Substitutions in a nanobody designed against a Chitinophaga protein

The target is a Chitinophaga protein containing a mannosyl-glycoprotein endo-beta-N-acetylglucosamidase-like domain, and the sequence used may cover only part of it. The site comprises two helical stretches and a loop near the C terminus. The binder is a 117-residue nanobody.

Target sequence: MFSRGWFCAVLCMLILFGNSAYSQSKNRYVSKYSETAIALMNETGIPASVILGIAMLESGMGTSKNARLLHNHFGIVGSNKLHKKKGVTYRSRYREFASDDASFQFFAKMVMKKKYYSKMKGDAKYKDWLKHMNNSGYSAAGHEWERRVAGMISRYKLYKLDEQMAYSKK

Starting nanobody: QVQLQESGGGLVQAGGSLRLSCAASGSIFSGLSVGWYRQAPGKQRELVAVIFKTMTLYADSVKGRFTISRDNAKNTVYLQMDSLRPEDTAVYYCNALSLRRRVYRYWGQGTQVTVSS

In silico complex, binder last:
């Protein structure tokens, strides 16, 4: 039991540390970008949970090549200069941003142009936001996209960030 | 605590320009979201422009005419207002959003901008 318990503890620790280290990596993404998302929320009225939930899903918690090479956290299609980067063979149809924050800003600006934005700004009900976004055709995956983003928000308790909303609709 | 001091308001003819300044003191300036809101008589206070790090946001009504910028060495944010219109007439308030502990907004006392036709 004790040496087998240490093996079980090492295996359980590897599982727990594997999940914990993986969860800490995902929490590190939230820690890195929560301030930006909260700032955007308080200036635009888009919930920080929605901003981060979509960014986490679309960028693989920042691990995707589009996030690392193009600073694109939102899967936004557009031009890039990958072909001019020395030693880079990766090719993509995704837009290159000058910084990670620039992709967050661009996402917020895109949402602010949508018809539903004027009625939703300042509303912290993230499920309603995702429903409107899906109804407006945000993703070809439709309801599955909506469900995956909502799952991200719930799993990582991103909705708690929305409690820091100090946005004034009027 | 953050203290905000606006300057640069005044009376200007339509088509003219003004530059507003907002000097911030007390807190670490580079960690703030700083911007301008305005309130016309009988209207609600509305966002004009904000800068946070390198991110800028503008109200659609001022986009292309107003430019927000930041000088961290002087702890100052500027609003360059070009091609002014009578509908830009309002009290302009500097605003800073602190994110470091709890979210809190700090407001300046406001500066009047009047655009005559």
């Amino acid at each position: 039991m004790f040496s087998r318990g240490w093996f079980c503890a090492v295996l359980c620790m590897l599982i727990l540390f594997g999940n914990s280290a993986y969860s800490q990596s995902k929490n590190r993404y939230v820690s890195k970008y929560s301030e930006t998302a909260i700032a955007l929320m308080n200036e635009t009225g888009i919930p920080a949970s929605v901003i981060l939930g979509i960014a986490m899903l679309e960028s693989g918690m920042g691990t995707s090549k589009n996030a690392r090479l193009l600073h694109n956290h939102f899967g936004i299609v557009g031009s890039n200069k990958l072909h001019k980067k020395k030693g880079v063979t990766y090719r993509s149809r995704y837009r290159e941003f000058a910084s990670d924050d620039a992709s967050f800003q661009f996402f917020a600006k895109m949402v602010m142009k949508k018809k539903y934005y004027s009625k939703m700004k300042g509303d912290a009900k993230y499920k309603d936001w995702l429903k409107h976004m899906n109804n407006s055709g945000y993703s070809a995956a439709g309801h599955e996209w909506e469900r995956r983003v909502a799952g991200m928000i719930s799993r990582y308790k991103l909705y708690k960030l929305d409690e820091q909303m100090a946005y004034s609709k009027k | 605590q953050v203290q905000l001091q606006e300057s640069g308001g005044g009376l200007v003819q339509a088509g003219g320009s003004l530059r507003l300044s907002c000097a911030a003191s007390g807190s670490i300036f580079s960690g703030l979201s700083v911007g301008w809101y305005r309130q016309a008589p009988g209207k609600q206070r509305e966002l004009v422009a904000v800068i946070f790090k390198t991110m800028t946001l503008y109200a659609d009504s001022v986009k292309g005419r107003f430019t927000i910028s930041r000088d961290n060495a002087k702890n100052t944010v500027y609003l360059q207002m070009d091609s002014l219109r009578p509908e830009d007439t309002a009290v302009y308030y500097c605003n800073a959003l602190s994110l470091r502990r709890r979210v809190y907004r700090y407001w300046g006392q406001g500066t009047q901008v009047t655009v005559s036709s």

Residues are numbered sequentially along each chain, not by an antibody scheme. All structures and changes in binding described here are computed, not measured. Each design is made from, and compared with, the parent sequence, meaning the best one so far.

The first design carries R105→Y in CDR3, where the arginine forms a salt bridge with target E43 and hydrogen bonds to the backbone of target N42 and A166. This is predicted to impair binding severely. Tyrosine keeps the N42 bond and lies against target A166 and Y167, but being neutral it cannot pair with E43, which probably explains much of the loss.

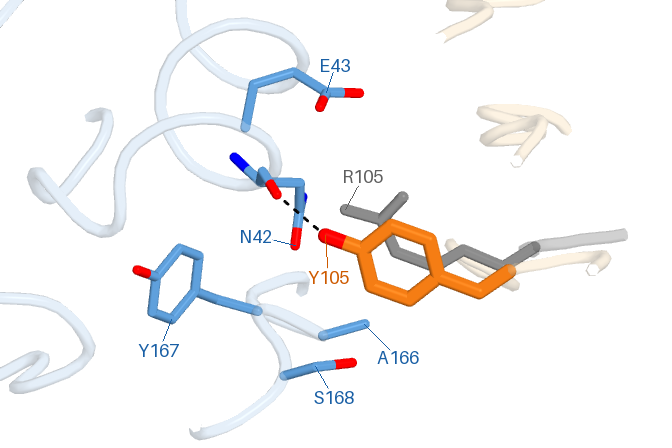
R105→Y near target N42, E43, A166 and Y167, with the old side chain gray, the new one orange and target residues blue. The close-ups each come from a single predicted structure, whose polar contacts are dashed; some don't hold up in repeat predictions, and the text doesn't count them.

S33→K in CDR1 is combined with M55→N in CDR2. The serine hydrogen bonds to target E43, and the methionine rests on target T36, D101 and Q105. The pair is predicted to impair binding greatly. No reliable bound arrangement emerges, so there are no new contacts to interpret, and neither substitution can be singled out.

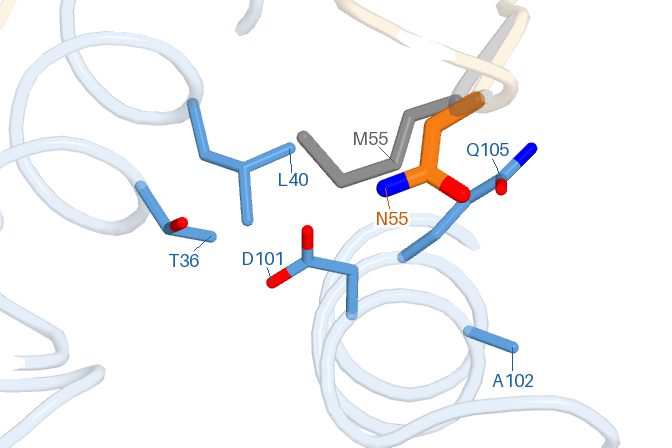
M55→N near target T36, D101 and Q105, with the variant overlaid on the parent's pose.

K53→N replaces a CDR2 lysine that forms a salt bridge with target D101. Binding is predicted to be impaired. The shorter, uncharged asparagine hardly reaches D101, suggesting that this acidic spot favors a long, positive side chain.

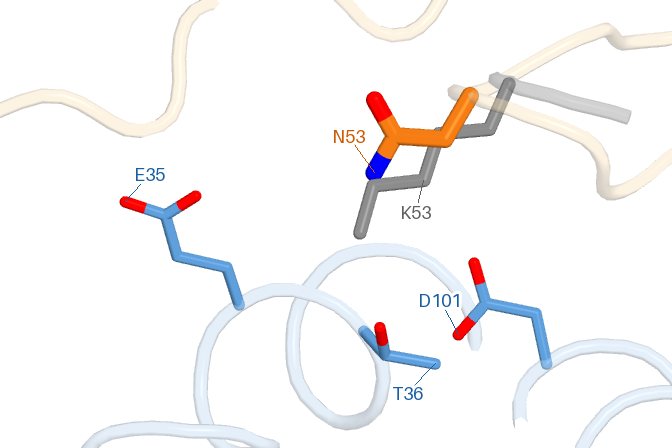
K53→N near target E35, T36 and D101.

R100→K alters a CDR3 residue with no stable target contact. Predicted binding is essentially unchanged, and the parent is kept. Lysine preserves the charge and likewise stays clear of the target, although binder K53 gains a hydrogen bond to target T36.

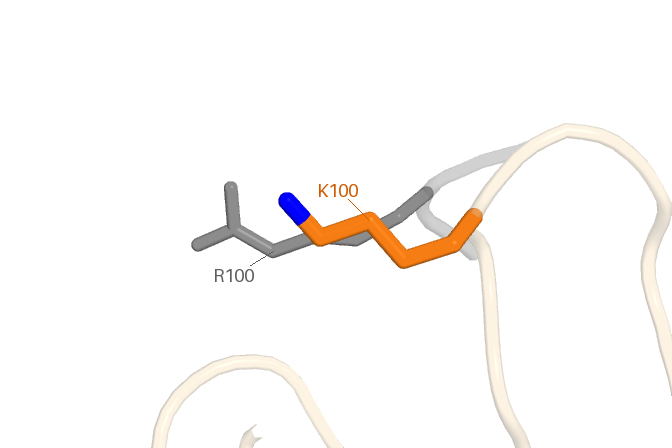
R100→K, with no target residue near enough to draw.

In CDR2, T54→S trims a threonine that only grazes target S99 and Q105. No appreciable change in binding is predicted, and it is not adopted. Serine grazes the same residues, so the missing methyl group appears to contribute little.

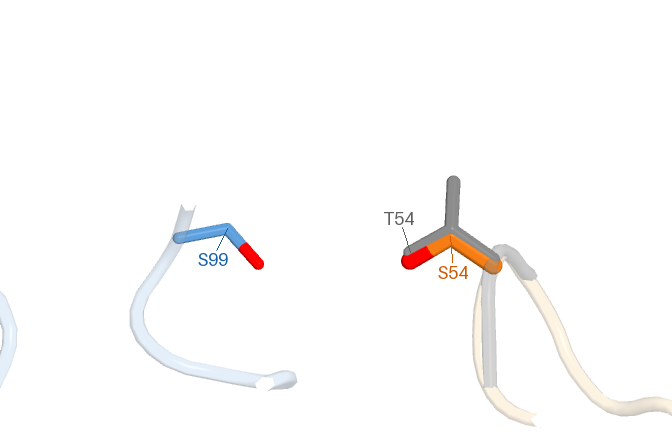
T54→S beside target S99.

L57→F, also in CDR2, replaces a leucine lying against target K109. The substitution is predicted to improve binding, and this design becomes the parent sequence. The ring contacts target L40, T44, Q105, A108, K109 and M112, spanning both helical stretches. It probably covers a partly hydrophobic patch that leucine is too small to fill.

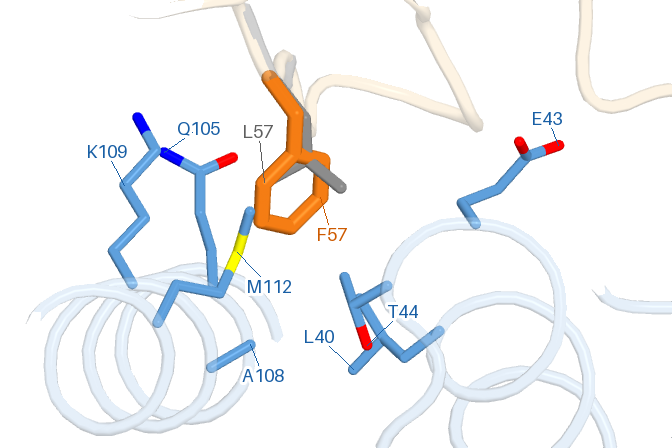
L57→F among target L40, T44, Q105, A108, K109 and M112.

L97→M changes a CDR3 leucine that sits against target N42. It is predicted to impair binding strongly. Methionine still touches N42, but binder S33 loses its hold on target E43, and binder F57 leaves target A108. The branched shape of leucine may help to seat the neighboring parts of the interface.

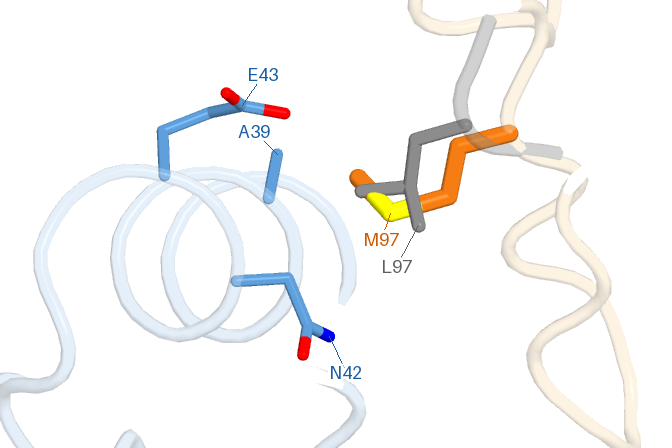
L97→M near target A39, N42 and E43.

S33→N is paired with F57→L, exchanging the serine bonded to target E43 and the ring that spans the helices. Together they are predicted to impair binding substantially. Asparagine only brushes target A39 and E43, while leucine retains just target K109. Undoing the earlier gain at binder position 57 likely accounts for some of this, but the share due to S33→N is not isolated.

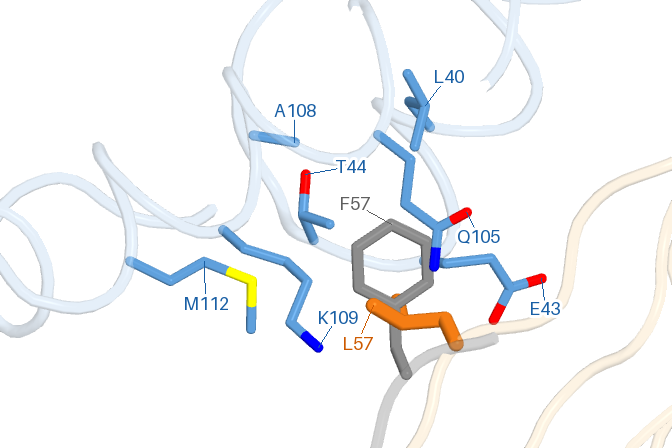
F57→L near target L40, T44, A108, K109 and M112.

The next design combines F52→Y and F57→T in CDR2. Binder F52 rests on target A39, and binder F57 on the patch around target L40 and M112. A large impairment of binding is predicted. Tyrosine keeps the A39 contact, whereas threonine scarcely meets target E43 and M112, and binder T56 loses its backbone hydrogen bond to target K109. Uncovering the patch is a plausible cause, though the added tyrosine hydroxyl may also contribute.

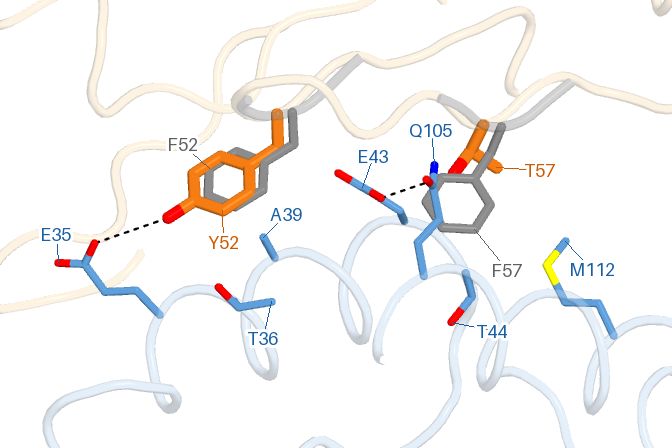
F52→Y and F57→T near target A39, E43, T44 and M112.

R105→Y is now made in the F57-containing parent, where the arginine still engages target E43 and the backbone of target N42 and A166. Again it is predicted to impair binding severely. This time the model finds no dependable placement for the nanobody, consistent with the arginine serving as an anchor.

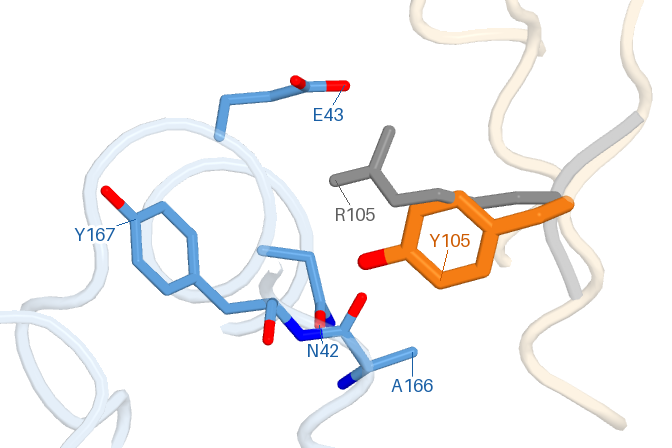
R105→Y near target N42, E43, A166 and Y167, with the variant overlaid on the parent's pose.

M55→L replaces the CDR2 methionine lying against target D101 and Q105. Binding is predicted to be greatly impaired. Leucine touches the same residues, so its own contacts do not explain the result. Binder T56 loses its bond to target K109 and binder F57 leaves target A108, hinting that a branched side chain here shifts the loop.

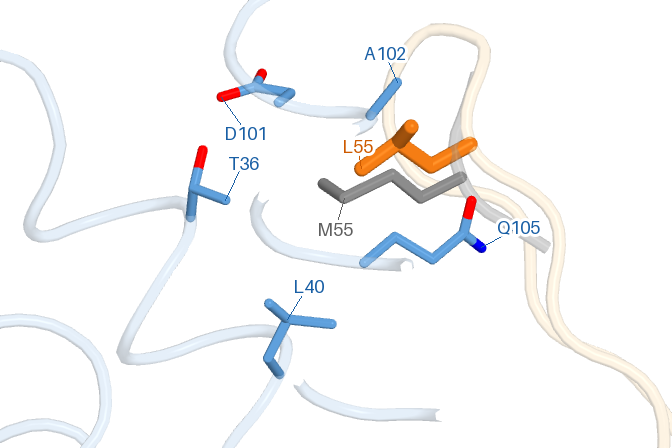
M55→L near target L40, D101 and Q105.

K53→R exchanges the lysine that pairs with target D101 and hydrogen bonds to target T36. This is predicted to improve binding, and R53 joins F57 in the parent sequence. Arginine keeps these interactions and adds a salt bridge to target E35, while binder M55 gains contact with target L40. The longer reach and broad guanidinium group probably suit this acidic region better than lysine's amine.

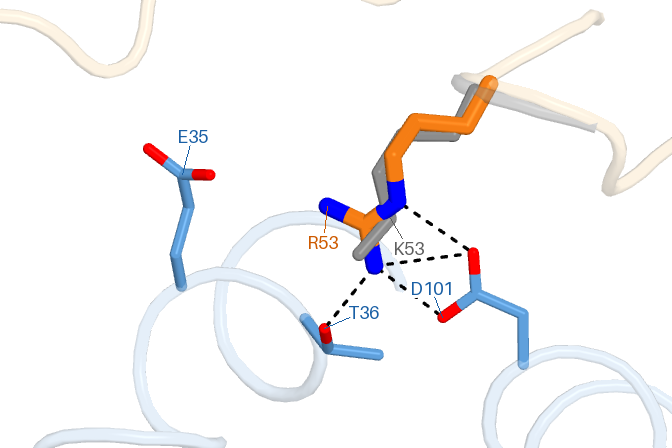
K53→R near target E35, T36 and D101.

S33→P and L97→Q together replace the serine bonded to target E43 and the leucine against target N42. The combination is predicted to impair binding heavily. Glutamine hydrogen bonds to N42 and E43, but proline, which has no hydroxyl, merely skims target A39. Binder T56 and F57 also lose their contacts with target K109. The new polar bonds apparently do not compensate, and the separate effects are unknown.

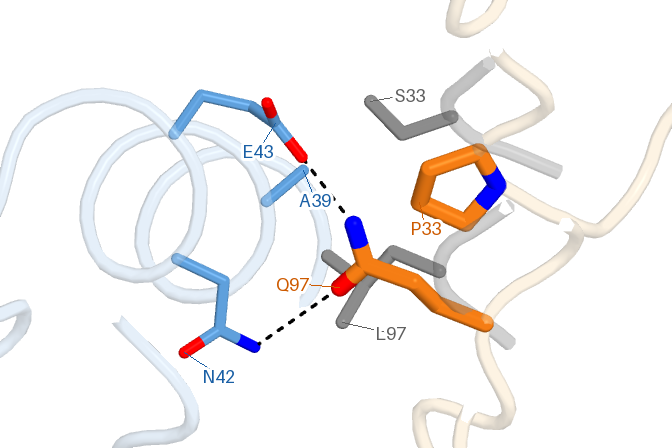
S33→P and L97→Q near target A39, N42 and E43.

Within CDR3, L97→H is combined with L99→M. The first leucine touches target N42, and the second target E35 and A39. The prediction is a large impairment of binding. Histidine makes no lasting contact, methionine lies on target I38 and A39, and binder S33 again lets go of target E43. This resembles the L97→M design, although L99→M may share responsibility.

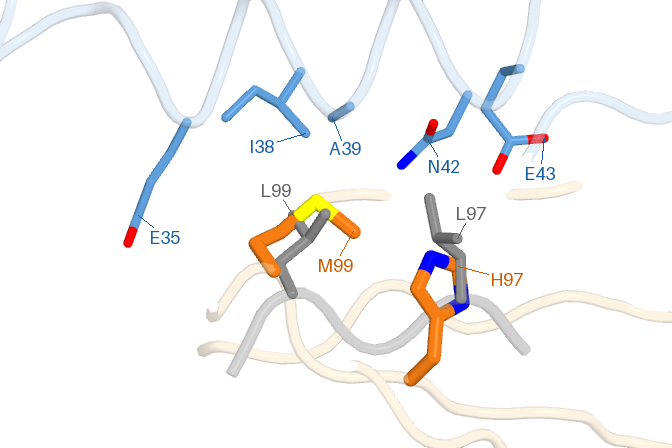
L97→H and L99→M near target I38, A39, N42 and E43.

R53→K is paired with L99→H. The arginine engages target E35, T36 and D101, and the leucine covers target E35 and A39. These substitutions are predicted to impair binding sharply. Lysine gives up the E35 salt bridge, histidine contacts A39 and hydrogen bonds to target N42, and binder F57 loses target Q105 and A108. Reversing the arginine gain probably contributes, leaving the cost of histidine uncertain.

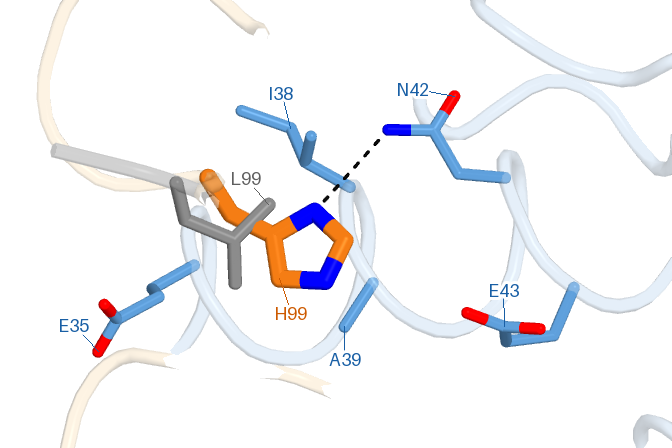
L99→H near target E35, A39 and N42.

F52→I replaces the CDR2 ring resting on target A39. Binding is predicted to stay about the same, so the parent stands. Isoleucine reaches target L40 and E43 as well as A39, but binder R53 loses its salt bridge to target E35, and binder R105 its hydrogen bond to target A166. The gains and losses may cancel.

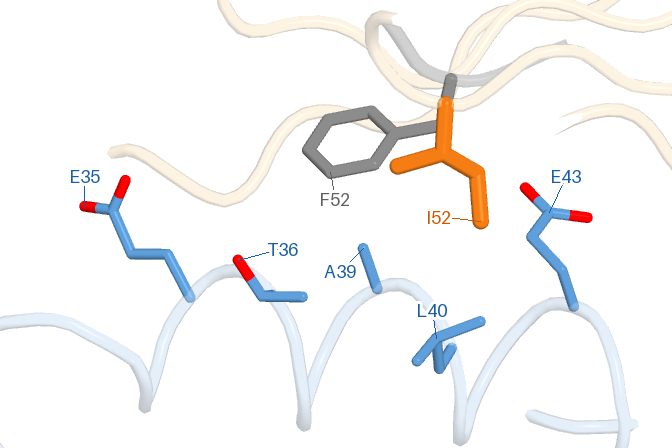
F52→I near target A39, L40 and E43.

F52→I is then combined with G31→I, at a CDR1 glycine that has no consistent target contact. The pair is predicted to improve binding, and both enter the parent sequence. Binder I52 again meets target A39, L40 and E43. Binder I31 stays off the target, but its neighbor L32 now lies on target E35 and A39, while binder R53 gives up its bonds to target E35 and T36. Since F52→I alone makes little difference, G31→I appears to supply the gain, alone or jointly with it, perhaps by restricting CDR1 so that L32 settles onto the helix.

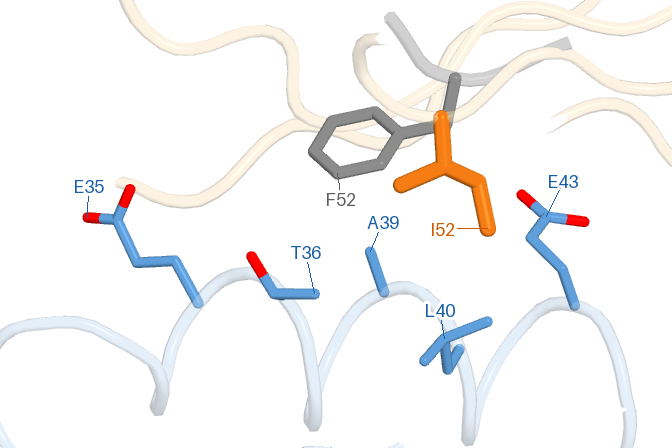
F52→I, made together with G31→I, near target E35, A39, L40 and E43.

V103→P alters a CDR3 valine that touches target Q164 and A166 and shares a backbone hydrogen bond with target Y167. Predicted binding is little changed, and the parent is retained. Proline keeps the Q164 and A166 contacts but lacks an amide hydrogen, and the backbone bond disappears. Binder R102 and Y104 also leave Y167, so the contacts do not explain why the substitution is tolerated.

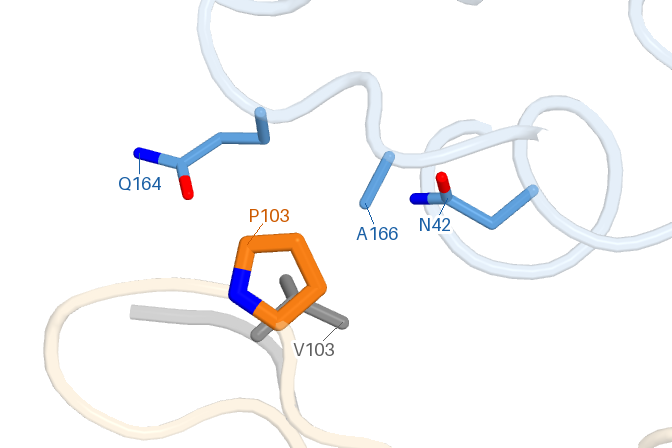
V103→P near target N42, Q164 and A166, with the parent overlaid on the new pose.

The best design overall carries G31→I, F52→I, K53→R and L57→F. It is predicted to bind far better than the starting nanobody, and its modelled interface is a confident one.

Final nanobody: QVQLQESGGGLVQAGGSLRLSCAASGSIFSILSVGWYRQAPGKQRELVAVIIRTMTFYADSVKGRFTISRDNAKNTVYLQMDSLRPEDTAVYYCNALSLRRRVYRYWGQGTQVTVSS

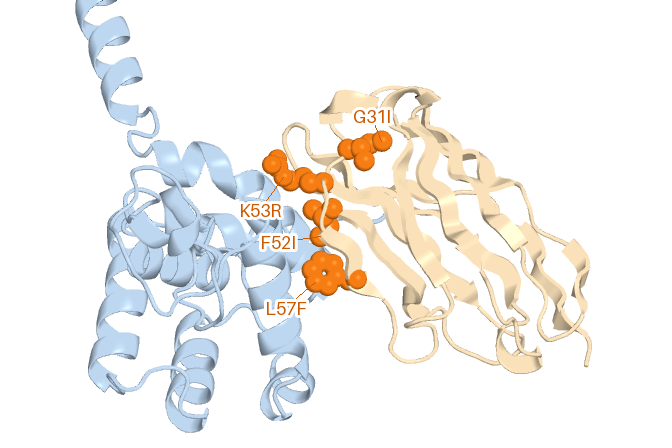
The final complex, with the target pale blue, the binder pale orange and the side chains that differ from the start as orange spheres.

For this target, the predictions favor a binder that pairs positive charges with the acidic helical residues and covers the nonpolar surface between them. Arginine at binder position 105 meets target E43 and the backbone of target N42, and arginine at 53 meets target D101. Phenylalanine at binder position 57 covers the patch around target L40, A108 and M112. Methionine at 55 and leucine at 97 are best kept, since even conservative replacements are predicted to be costly. Isoleucines at binder positions 31 and 52 are favored together, with binder L32 lying on target E35 and A39.

The predictions argue against neutral residues at binder positions 53 and 105, and against smaller side chains at 57. Binder S33, which hydrogen bonds to target E43, and binder L99 also seem worth preserving, though they are changed only alongside other substitutions. CDR3 runs along the target's C-terminal loop, where binder position 103 tolerates proline, and positions 54 and 100 accept conservative changes without predicted benefit.